# Minibinder substitutions at the surface of YjcQ

Target, the YjcQ protein from the Terrabacteria group: MAKDDYQVVLYRLLVYLYACKKRKIIFDERAFQEAVKKNVDNDQYFYDVLEMAQEEGFIKGAKFQRAWGHDKIPLFDNDDLEITSAGIIYLEENSTMKKIGETLKEAVDTISKLAAIALIG

Starting binder, a helical miniprotein of 66 residues: QNPLAQDALLMIFRNVGIQLERRGDTEAVAIYNEFKSQIDEDTSVEELIEIIERFVEAVMEMKAQQ

Folding the sequences together gives this model.
């Protein structure tokens, strides 16, 4: 699976937004860019991923204006993006995503401890 | 070895580091950077969990002395 394949980028997007929705992390634009756009070298491809994910109902909050040719201009900030219940179900029931979730179950206590660090301050 | 599981753990770890920077928690940021330096592309999920647990312990020990 290539590092910029749609399924890889979609996974990173949904995991980040789900962590935000569960309040495990607070949305940060720099963290979003580093995590979700990892190995994505073209902004127009990233906008295509967002549009496809929204069309499938996995996210909401994306909006685009068409520019010359097929280029898109985003009419939203990335912190407007939210995962939907369909996106959560996709993460939990997709066979590839399910294997990742099983691995992460071993880290649940660690993740909770990390979230507590962010709150102690 | 699931590279996406590593990505998910790193997303949360890096986000915590950024939150500590935003709060100006200089001592916690120094600890974060020390443990972050132990992570590379070859670090397994199990090693990441261990590194992150040691990071949490170090921060909690530092906070207990304040």
């Amino acid at each position: 699976m290539a590092k910029d394949d749609y399924q890889v980028v979609l996974y990173r997007l949904l995991v980040y937004l789900y962590a935000c929705k569960k309040r495990k992390i607070i949305f940060d634009e720099r963290a979003f860019q580093e995590a979700v756009k990892k190995n994505v070298d073209n902004d127009q491809y990233f906008y295509d991923v967002l549009e496809m994910a929204q069309e499938e109902g996995f996210i909401k909050g994306a909006k685009f204006q068409r520019a010359w040719g097929h280029d898109k201009i985003p009419l939203f900030d990335n912190d407007d993006l939210e995962i939907t219940s369909a996106g959560i179900i996709y993460l939990e029931e997709n066979s590839t995503m399910k294997k990742i979730g099983e691995t992460l179950k071993e880290a649940v206590d660690t993740i909770s401890k990390l979230a507590a660090i962010a709150l102690i301050g | 070895q699931n590279p996406l599981a590593q990505d998910a753990l790193l997303m949360i770890f890096r986000n915590v580091g950024i939150q500590l920077e935003r709060r100006g928690d200089t001592e916690a940021v120094a600890i974060y950077n020390e443990f972050k330096s132990q992570i590379d592309e070859d670090t397994s999920v199990e090693e990441l969990i261990e590194i992150i647990e040691r990071f949490v312990e170090a921060v909690m020990e530092m906070k207990a002395q304040q």

The target site combined helical residues, including Arg12, Tyr16, Ile111 and Leu114, with a loop from Lys24 to Asp28 and the chain's C-terminal end. All structures and changes in binding described here were computed, not measured. Each trial was built on and compared with the best design so far, called the reference. The first reference was the starting binder, which had no reliable placement on the target and so no assignable contacts.

## The binder's first helix

Trial 1 put leucine in place of Met11 and phenylalanine in place of Ile12, both in the binder's first helix. Predicted affinity fell. The binder still lacked a dependable pose, leaving no contacts to explain the drop.

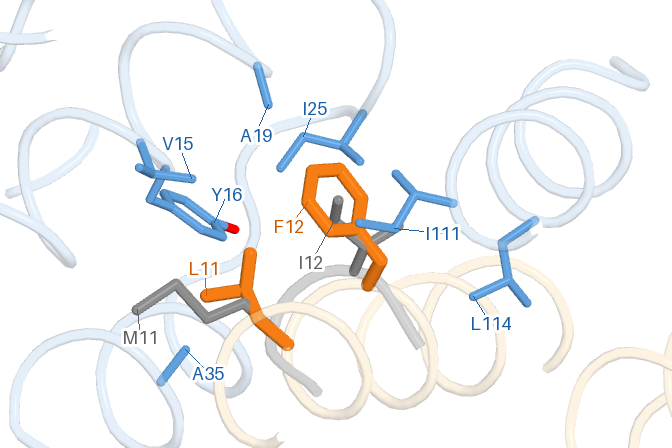
Leucine for Met11 and phenylalanine for Ile12 near target Tyr16, Ile25 and Ile111, with old side chains gray, new ones orange and target residues blue. In every panel, a dashed line is a polar contact in that particular model; the description keeps to bonds found in a majority of the models.

In trial 2, asparagine stood in place of Glu21 and proline in place of Arg23, further along that helix. The variant ranked worse, and its placement stayed uncertain. Proline lacks a backbone amide hydrogen and may have disturbed the helix.

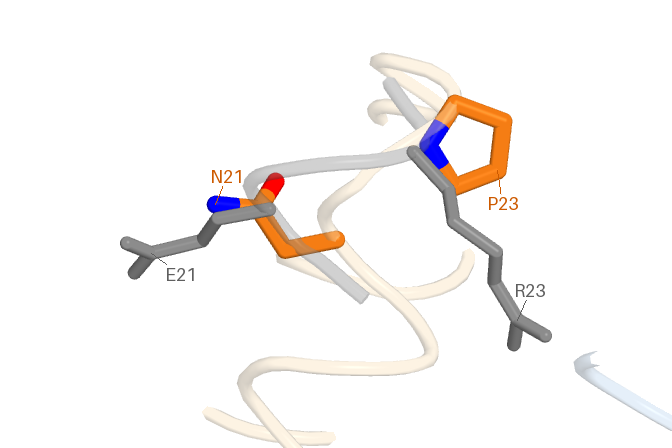
Asparagine for Glu21 and proline for Arg23, with the old binder laid onto the new pose and no target residue close enough to draw.

Trial 3 introduced glutamate in place of Leu4 and valine in place of Gln19. Computed binding went down, again without a settled pose. The loss of a hydrophobic side chain or valine's modest helix propensity could have contributed.

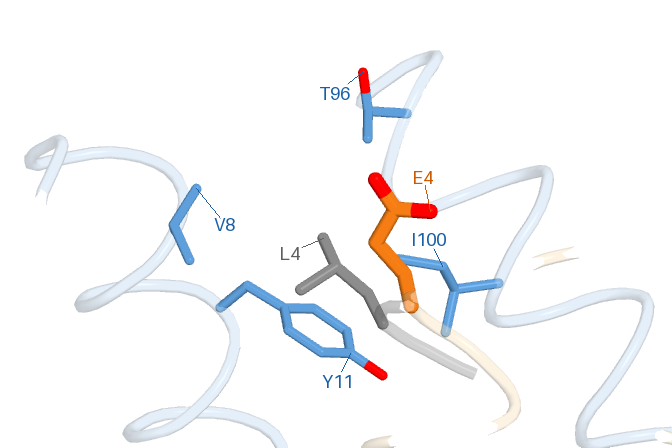
Glutamate for Leu4, beside target Val8, Tyr11 and Ile100.

Trial 4 paired tyrosine in place of Met11 with leucine in place of Ile49, in the third helix. The predicted effect was negative. No trustworthy pose emerged to show which substitution was responsible.

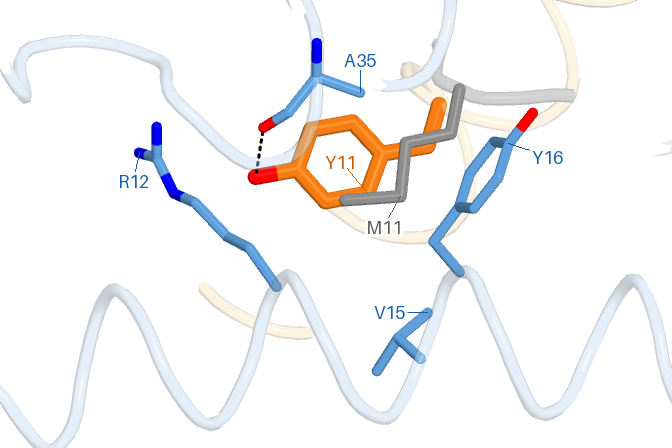
Tyrosine for Met11, beside target Arg12, Val15, Tyr16 and Ala35.

Methionine in place of Leu20 and proline in place of Glu21 made up trial 5. Predicted affinity fell, and the binder remained unplaced. Proline was again a plausible liability within a helix.

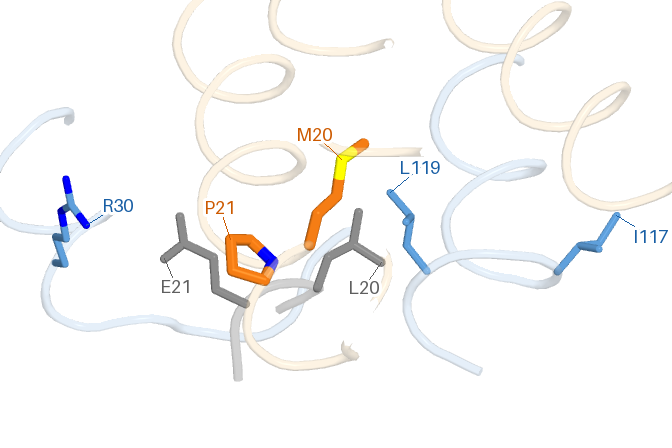
Methionine for Leu20 and proline for Glu21, with target Arg30, Ile117 and Leu119.

Trial 6 was chemically conservative, with glutamine in place of Asn15 and leucine in place of Ile18. It ranked worse than the starting binder and offered no reliable contacts to interpret.

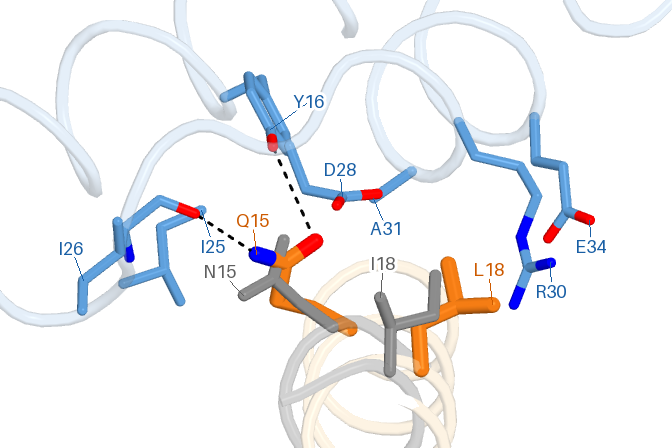
Glutamine for Asn15 and leucine for Ile18, near target Tyr16, Ile26, Asp28 and Ala31.

## The third helix and the target's C-terminal region

Trial 7 placed asparagine in place of Glu53 and alanine in place of Val59, both in the binder's third helix. Predicted affinity rose, and the variant became the reference. The binder now had a well-defined pose, in which Asn53 formed a hydrogen bond with target Thr110 and Ala59 grazed target Ile117. A short, neutral amide may have suited the threonine hydroxyl, although the smaller side chain at position 59 could also have helped the helix settle.

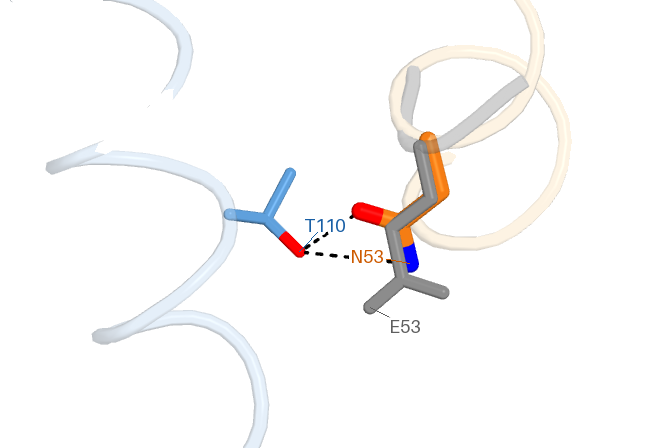
Asparagine for Glu53, beside target Thr110.

Trial 8 tested histidine in place of Asn15 and lysine in place of Arg23. Asn15 had hydrogen-bonded to the target's Tyr16 and Ile26 backbone and packed against its Ile25 and Ala31, while Arg23 had bonded to the backbone of target Ala118 and Ile120. Computed binding went down. His15 kept the same partners, but Lys23 moved to the backbone of target Leu119 and lay against Gly121. Lysine may have bridged backbone carbonyls less well than arginine's broad guanidinium group, though contacts also shifted at the far end of the helix.

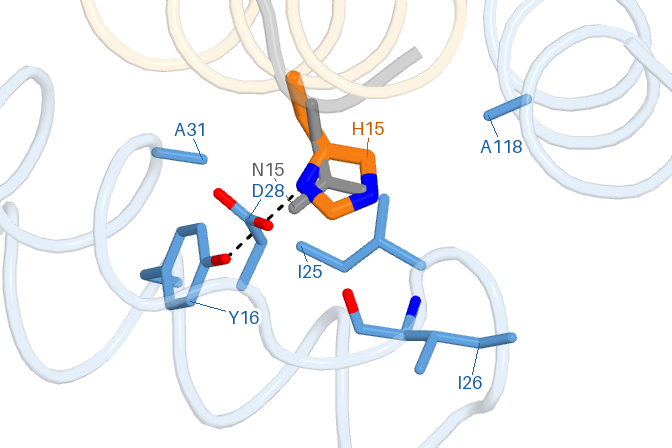
Histidine for Asn15, among target Tyr16, Ile25, Ile26 and Ala31.

Trial 9 used leucine in place of Phe13, which had rested on target Leu114, and arginine in place of Lys63, which had only brushed target Ile120. The ranking was essentially unchanged, and the reference was retained. Leu13 still met Leu114, and Arg63 bonded to the backbone of target Ile117 and packed against that residue and Gly121. These added contacts brought no net predicted benefit, perhaps because binder Leu9 lost touch with target Ala107.

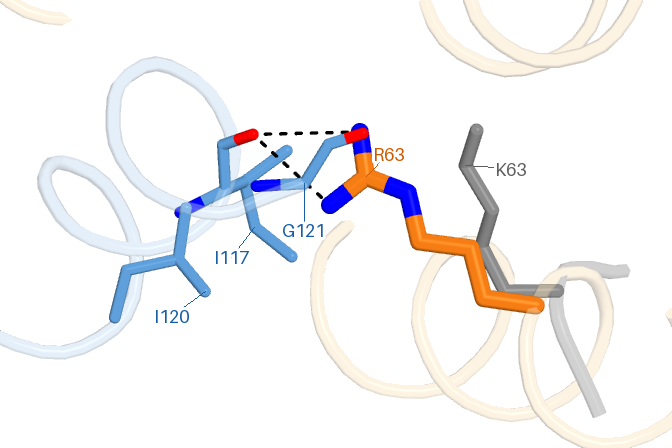
Arginine for Lys63, near target Ile117, Ile120 and Gly121.

In trial 10, threonine in place of Val45 accompanied leucine in place of Asn53. Val45 had lightly touched target Thr103, and Asn53 had supplied the hydrogen bond to target Thr110. Predicted affinity fell sharply, and the pose became unreliable. Leucine's side chain cannot make that bond, a likely cost, although the added polarity at position 45 may have shared the blame.

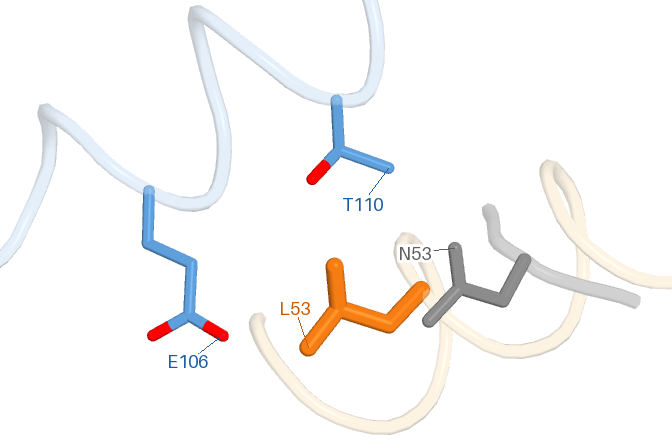
Leucine for Asn53, near target Glu106 and Thr110.

## The hydrophobic face and its charged rim

Trial 11 brought tryptophan in place of Ile12 and phenylalanine in place of Gln19. Ile12 had sat against target Ile25, Ile111 and Leu114, while Gln19 had skimmed target Ile26 and Asp28. The variant ranked far worse and could not be placed with confidence. Tryptophan may have been too large for this hydrophobic patch, or the ring at position 19 may have crowded the target's loop.

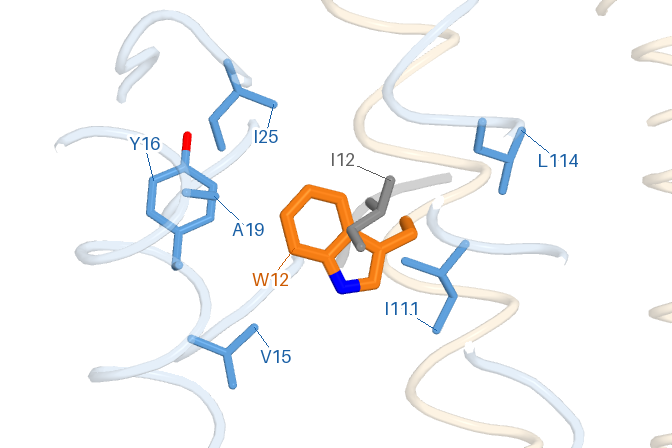
Tryptophan for Ile12, among target Ala19, Ile25, Ile111 and Leu114.

Trial 12 combined phenylalanine in place of Met11 with methionine in place of Arg22. Met11 had lain across target Arg12, Val15, Tyr16 and Ala35, and Arg22 had formed a salt bridge with target Asp28. Computed binding went down steeply, with no stable pose left. Methionine could not keep the charge pair, and a rigid ring may have fitted poorly where a flexible chain had been.

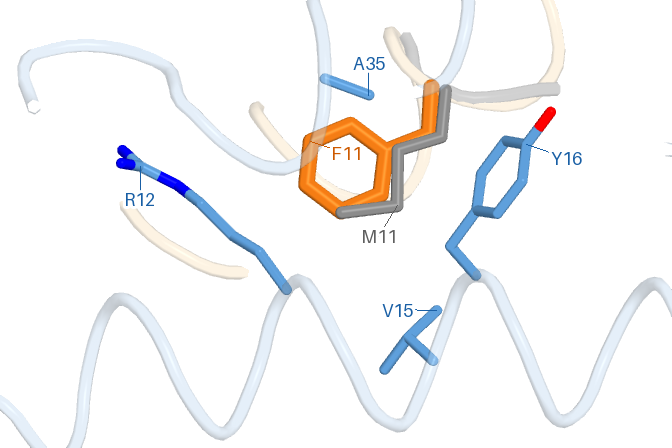
Phenylalanine for Met11, beside target Arg12, Val15, Tyr16 and Ala35.

For trial 13, the substitutions were isoleucine in place of Ala5 and valine in place of Ile18. Ala5 had packed against target Thr103 and Leu104, and Ile18 against target Asp28, Arg30 and Ala31. The predicted effect was strongly negative, and the placement was lost. Added bulk at position 5 may have held the helix off the surface, while valine offered less reach at position 18.

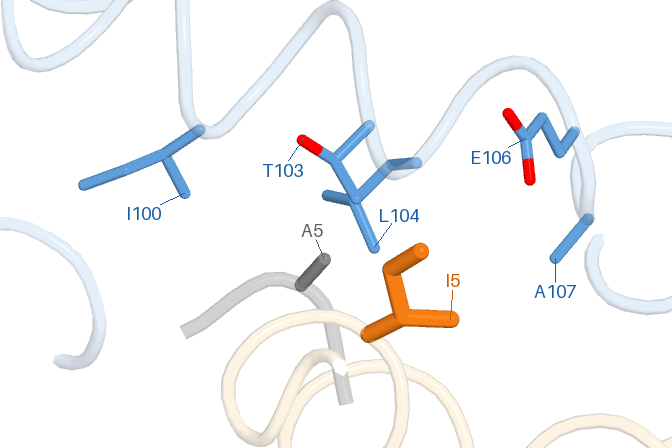
Isoleucine for Ala5, near target Thr103, Leu104 and Ala107.

Trial 14 put histidine in place of Asn15, the hydrogen-bonding partner of target Tyr16 and Ile26, and glutamate in place of Arg22, the partner of target Asp28. Predicted affinity fell, and the pose was no longer dependable. Histidine had been compatible with a pose in trial 8, so suspicion fell on the charge reversal, which would set one acid against another.

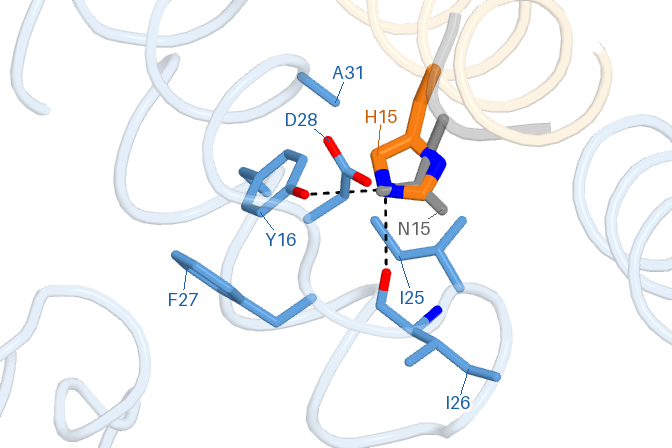
Histidine for Asn15, near target Tyr16 and the loop from Ile25 to Asp28.

Trial 15 joined histidine in place of Asn15 to valine in place of Ile18, altering neighboring residues that had both touched target Ala31. This pair ranked far worse and gave no reliable pose. Valine at position 18 had now appeared in two large losses, suggesting that isoleucine's extra carbon mattered, though valine was never tested alone.

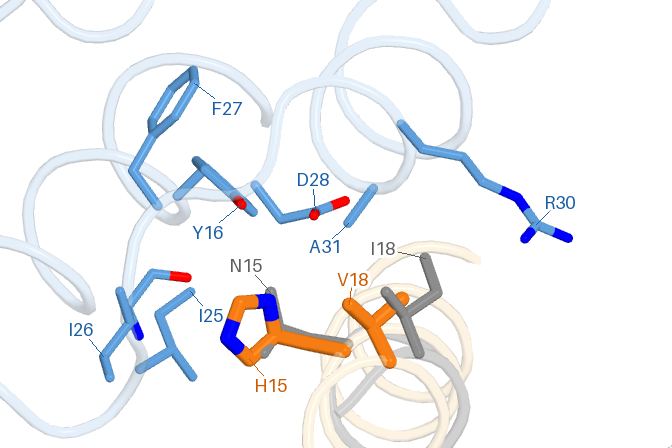
Histidine for Asn15 and valine for Ile18, near target Ile26, Asp28, Arg30 and Ala31.

Trial 16 set asparagine in place of Asp7 and glutamate in place of Arg22. Asp7 had formed salt bridges with target Arg12 and Lys38, as Arg22 had with target Asp28. Computed binding dropped heavily, and the binder's position became uncertain. Complementary charges had been removed at both ends of the helix, which probably left it poorly anchored.

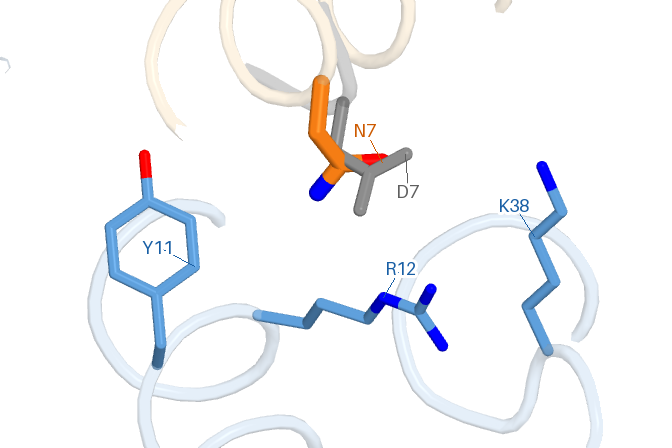
Asparagine for Asp7, near target Tyr11, Arg12 and Lys38.

## The surfaces around target Ile25, Glu106 and Val15

Trial 17 introduced phenylalanine in place of Ile12 and lysine in place of Glu46. Ile12 had packed against target Ile25, Ile111 and Leu114, while Glu46, in the third helix, had sat near the like charge of target Glu106. Predicted affinity rose sharply, and both substitutions passed into the new reference. Phe12 kept Ile25 and Ile111, left Leu114, and reached target Ala19 and Lys24. Binder Asn15 traded its bond to target Tyr16 for one to the Lys24 backbone. Lys46 made no persistent contact, so any benefit from it probably came from relieving repulsion. The ring may have filled the patch better, but it had also been part of the loss in trial 1, on a different background and with a different partner, so neither substitution could be credited alone.

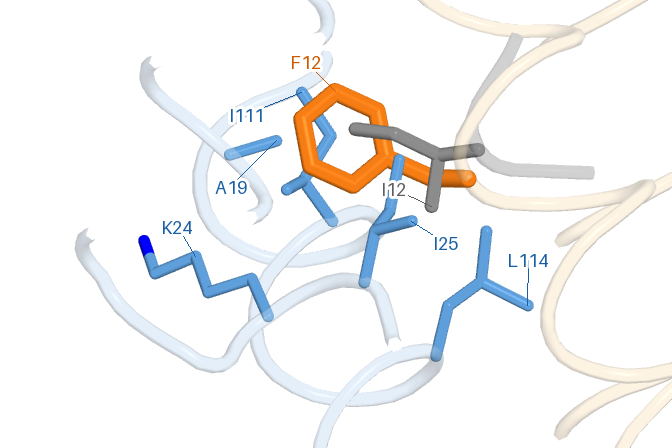
Phenylalanine for Ile12, among target Ala19, Lys24, Ile25, Ile111 and Leu114.

Trial 18 tested isoleucine in place of Ala8 and histidine in place of Asn15. Ala8 had made glancing contact with target Tyr11, Val15 and Leu104, and Asn15 had bonded to the backbone of target Lys24 and Ile26. The predicted effect was negative. Ile8 packed more fully against the same residues, but His15 gave up both backbone bonds for one to target Tyr16. Binder Phe12 also lost target Lys24, and binder Met11 lost target Val15. The extra bulk may have nudged the helix away from its better fit along the loop.

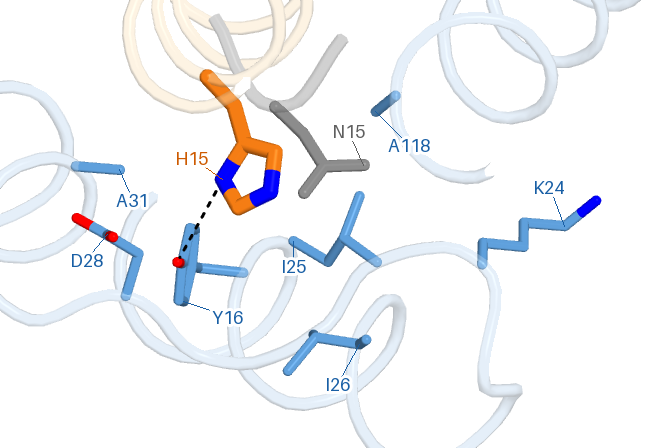
Histidine for Asn15, near target Tyr16, Lys24, Ile25 and Ile26.

Trial 19 used tyrosine in place of Ala8, near target Tyr11, Val15 and Leu104, and glutamate in place of Met11, which had covered target Arg12, Val15, Tyr16 and Ala35. The variant ranked far worse, with no credible pose. Tyrosine probably exceeded the available space, and glutamate would have brought charge onto a largely nonpolar surface, despite the nearby arginine.

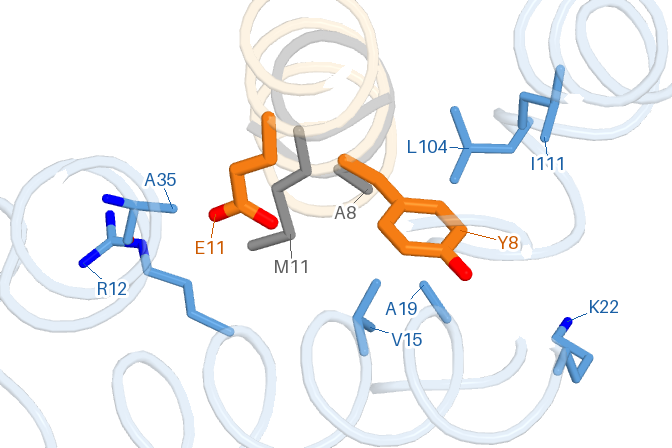
Tyrosine for Ala8 and glutamate for Met11, with the variant laid onto the earlier design's pose near target Arg12, Val15, Ala35 and Leu104.

## What YjcQ wants from a binder

The best design came from trial 17 and carried Phe12, Lys46, Asn53 and Ala59. It ranked far better than the starting binder and had a confidently predicted interface.

Final binder: QNPLAQDALLMFFRNVGIQLERRGDTEAVAIYNEFKSQIDEDTSVKELIEIINRFVEAAMEMKAQQ

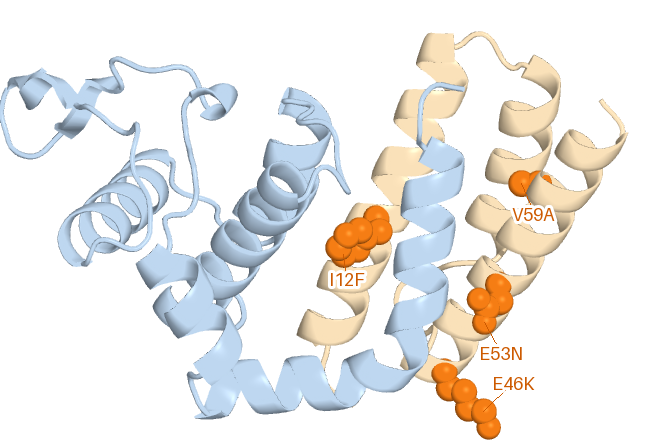
The final complex, with the target pale blue, the binder pale orange and side chains that differ from the start as orange spheres.

The predictions favored a hydrophobic face on the binder's first helix, with flexible methionine at position 11 over target Val15 and Tyr16, phenylalanine at 12 against target Ile25 and Ile111, isoleucine at 18, and small residues at 5 and 8. Binder Phe13, Val16, Ile52, Phe55 and Val56 gathered around target Leu114, and leucine appeared tolerable at 13.

Around that face, the modelled interface favored matched polar groups: an acid at binder position 7 for target Arg12 and Lys38, and arginines at 14 and 22 for target Glu34 and Asp28. Binder Asn15 and Arg23 engaged the backbone of the target's loop and C-terminal end, respectively. On the third helix, the preferred design had asparagine at 53 for target Thr110 and no acid at 46 near target Glu106.

Because substitutions always came in pairs, these preferences remained inferences. The predictions argued against proline in the first helix, added bulk at 5 or 8, tryptophan at 12, histidine at 15, valine at 18, leucine at 53, and any loss of the charge pairs at 7 and 22.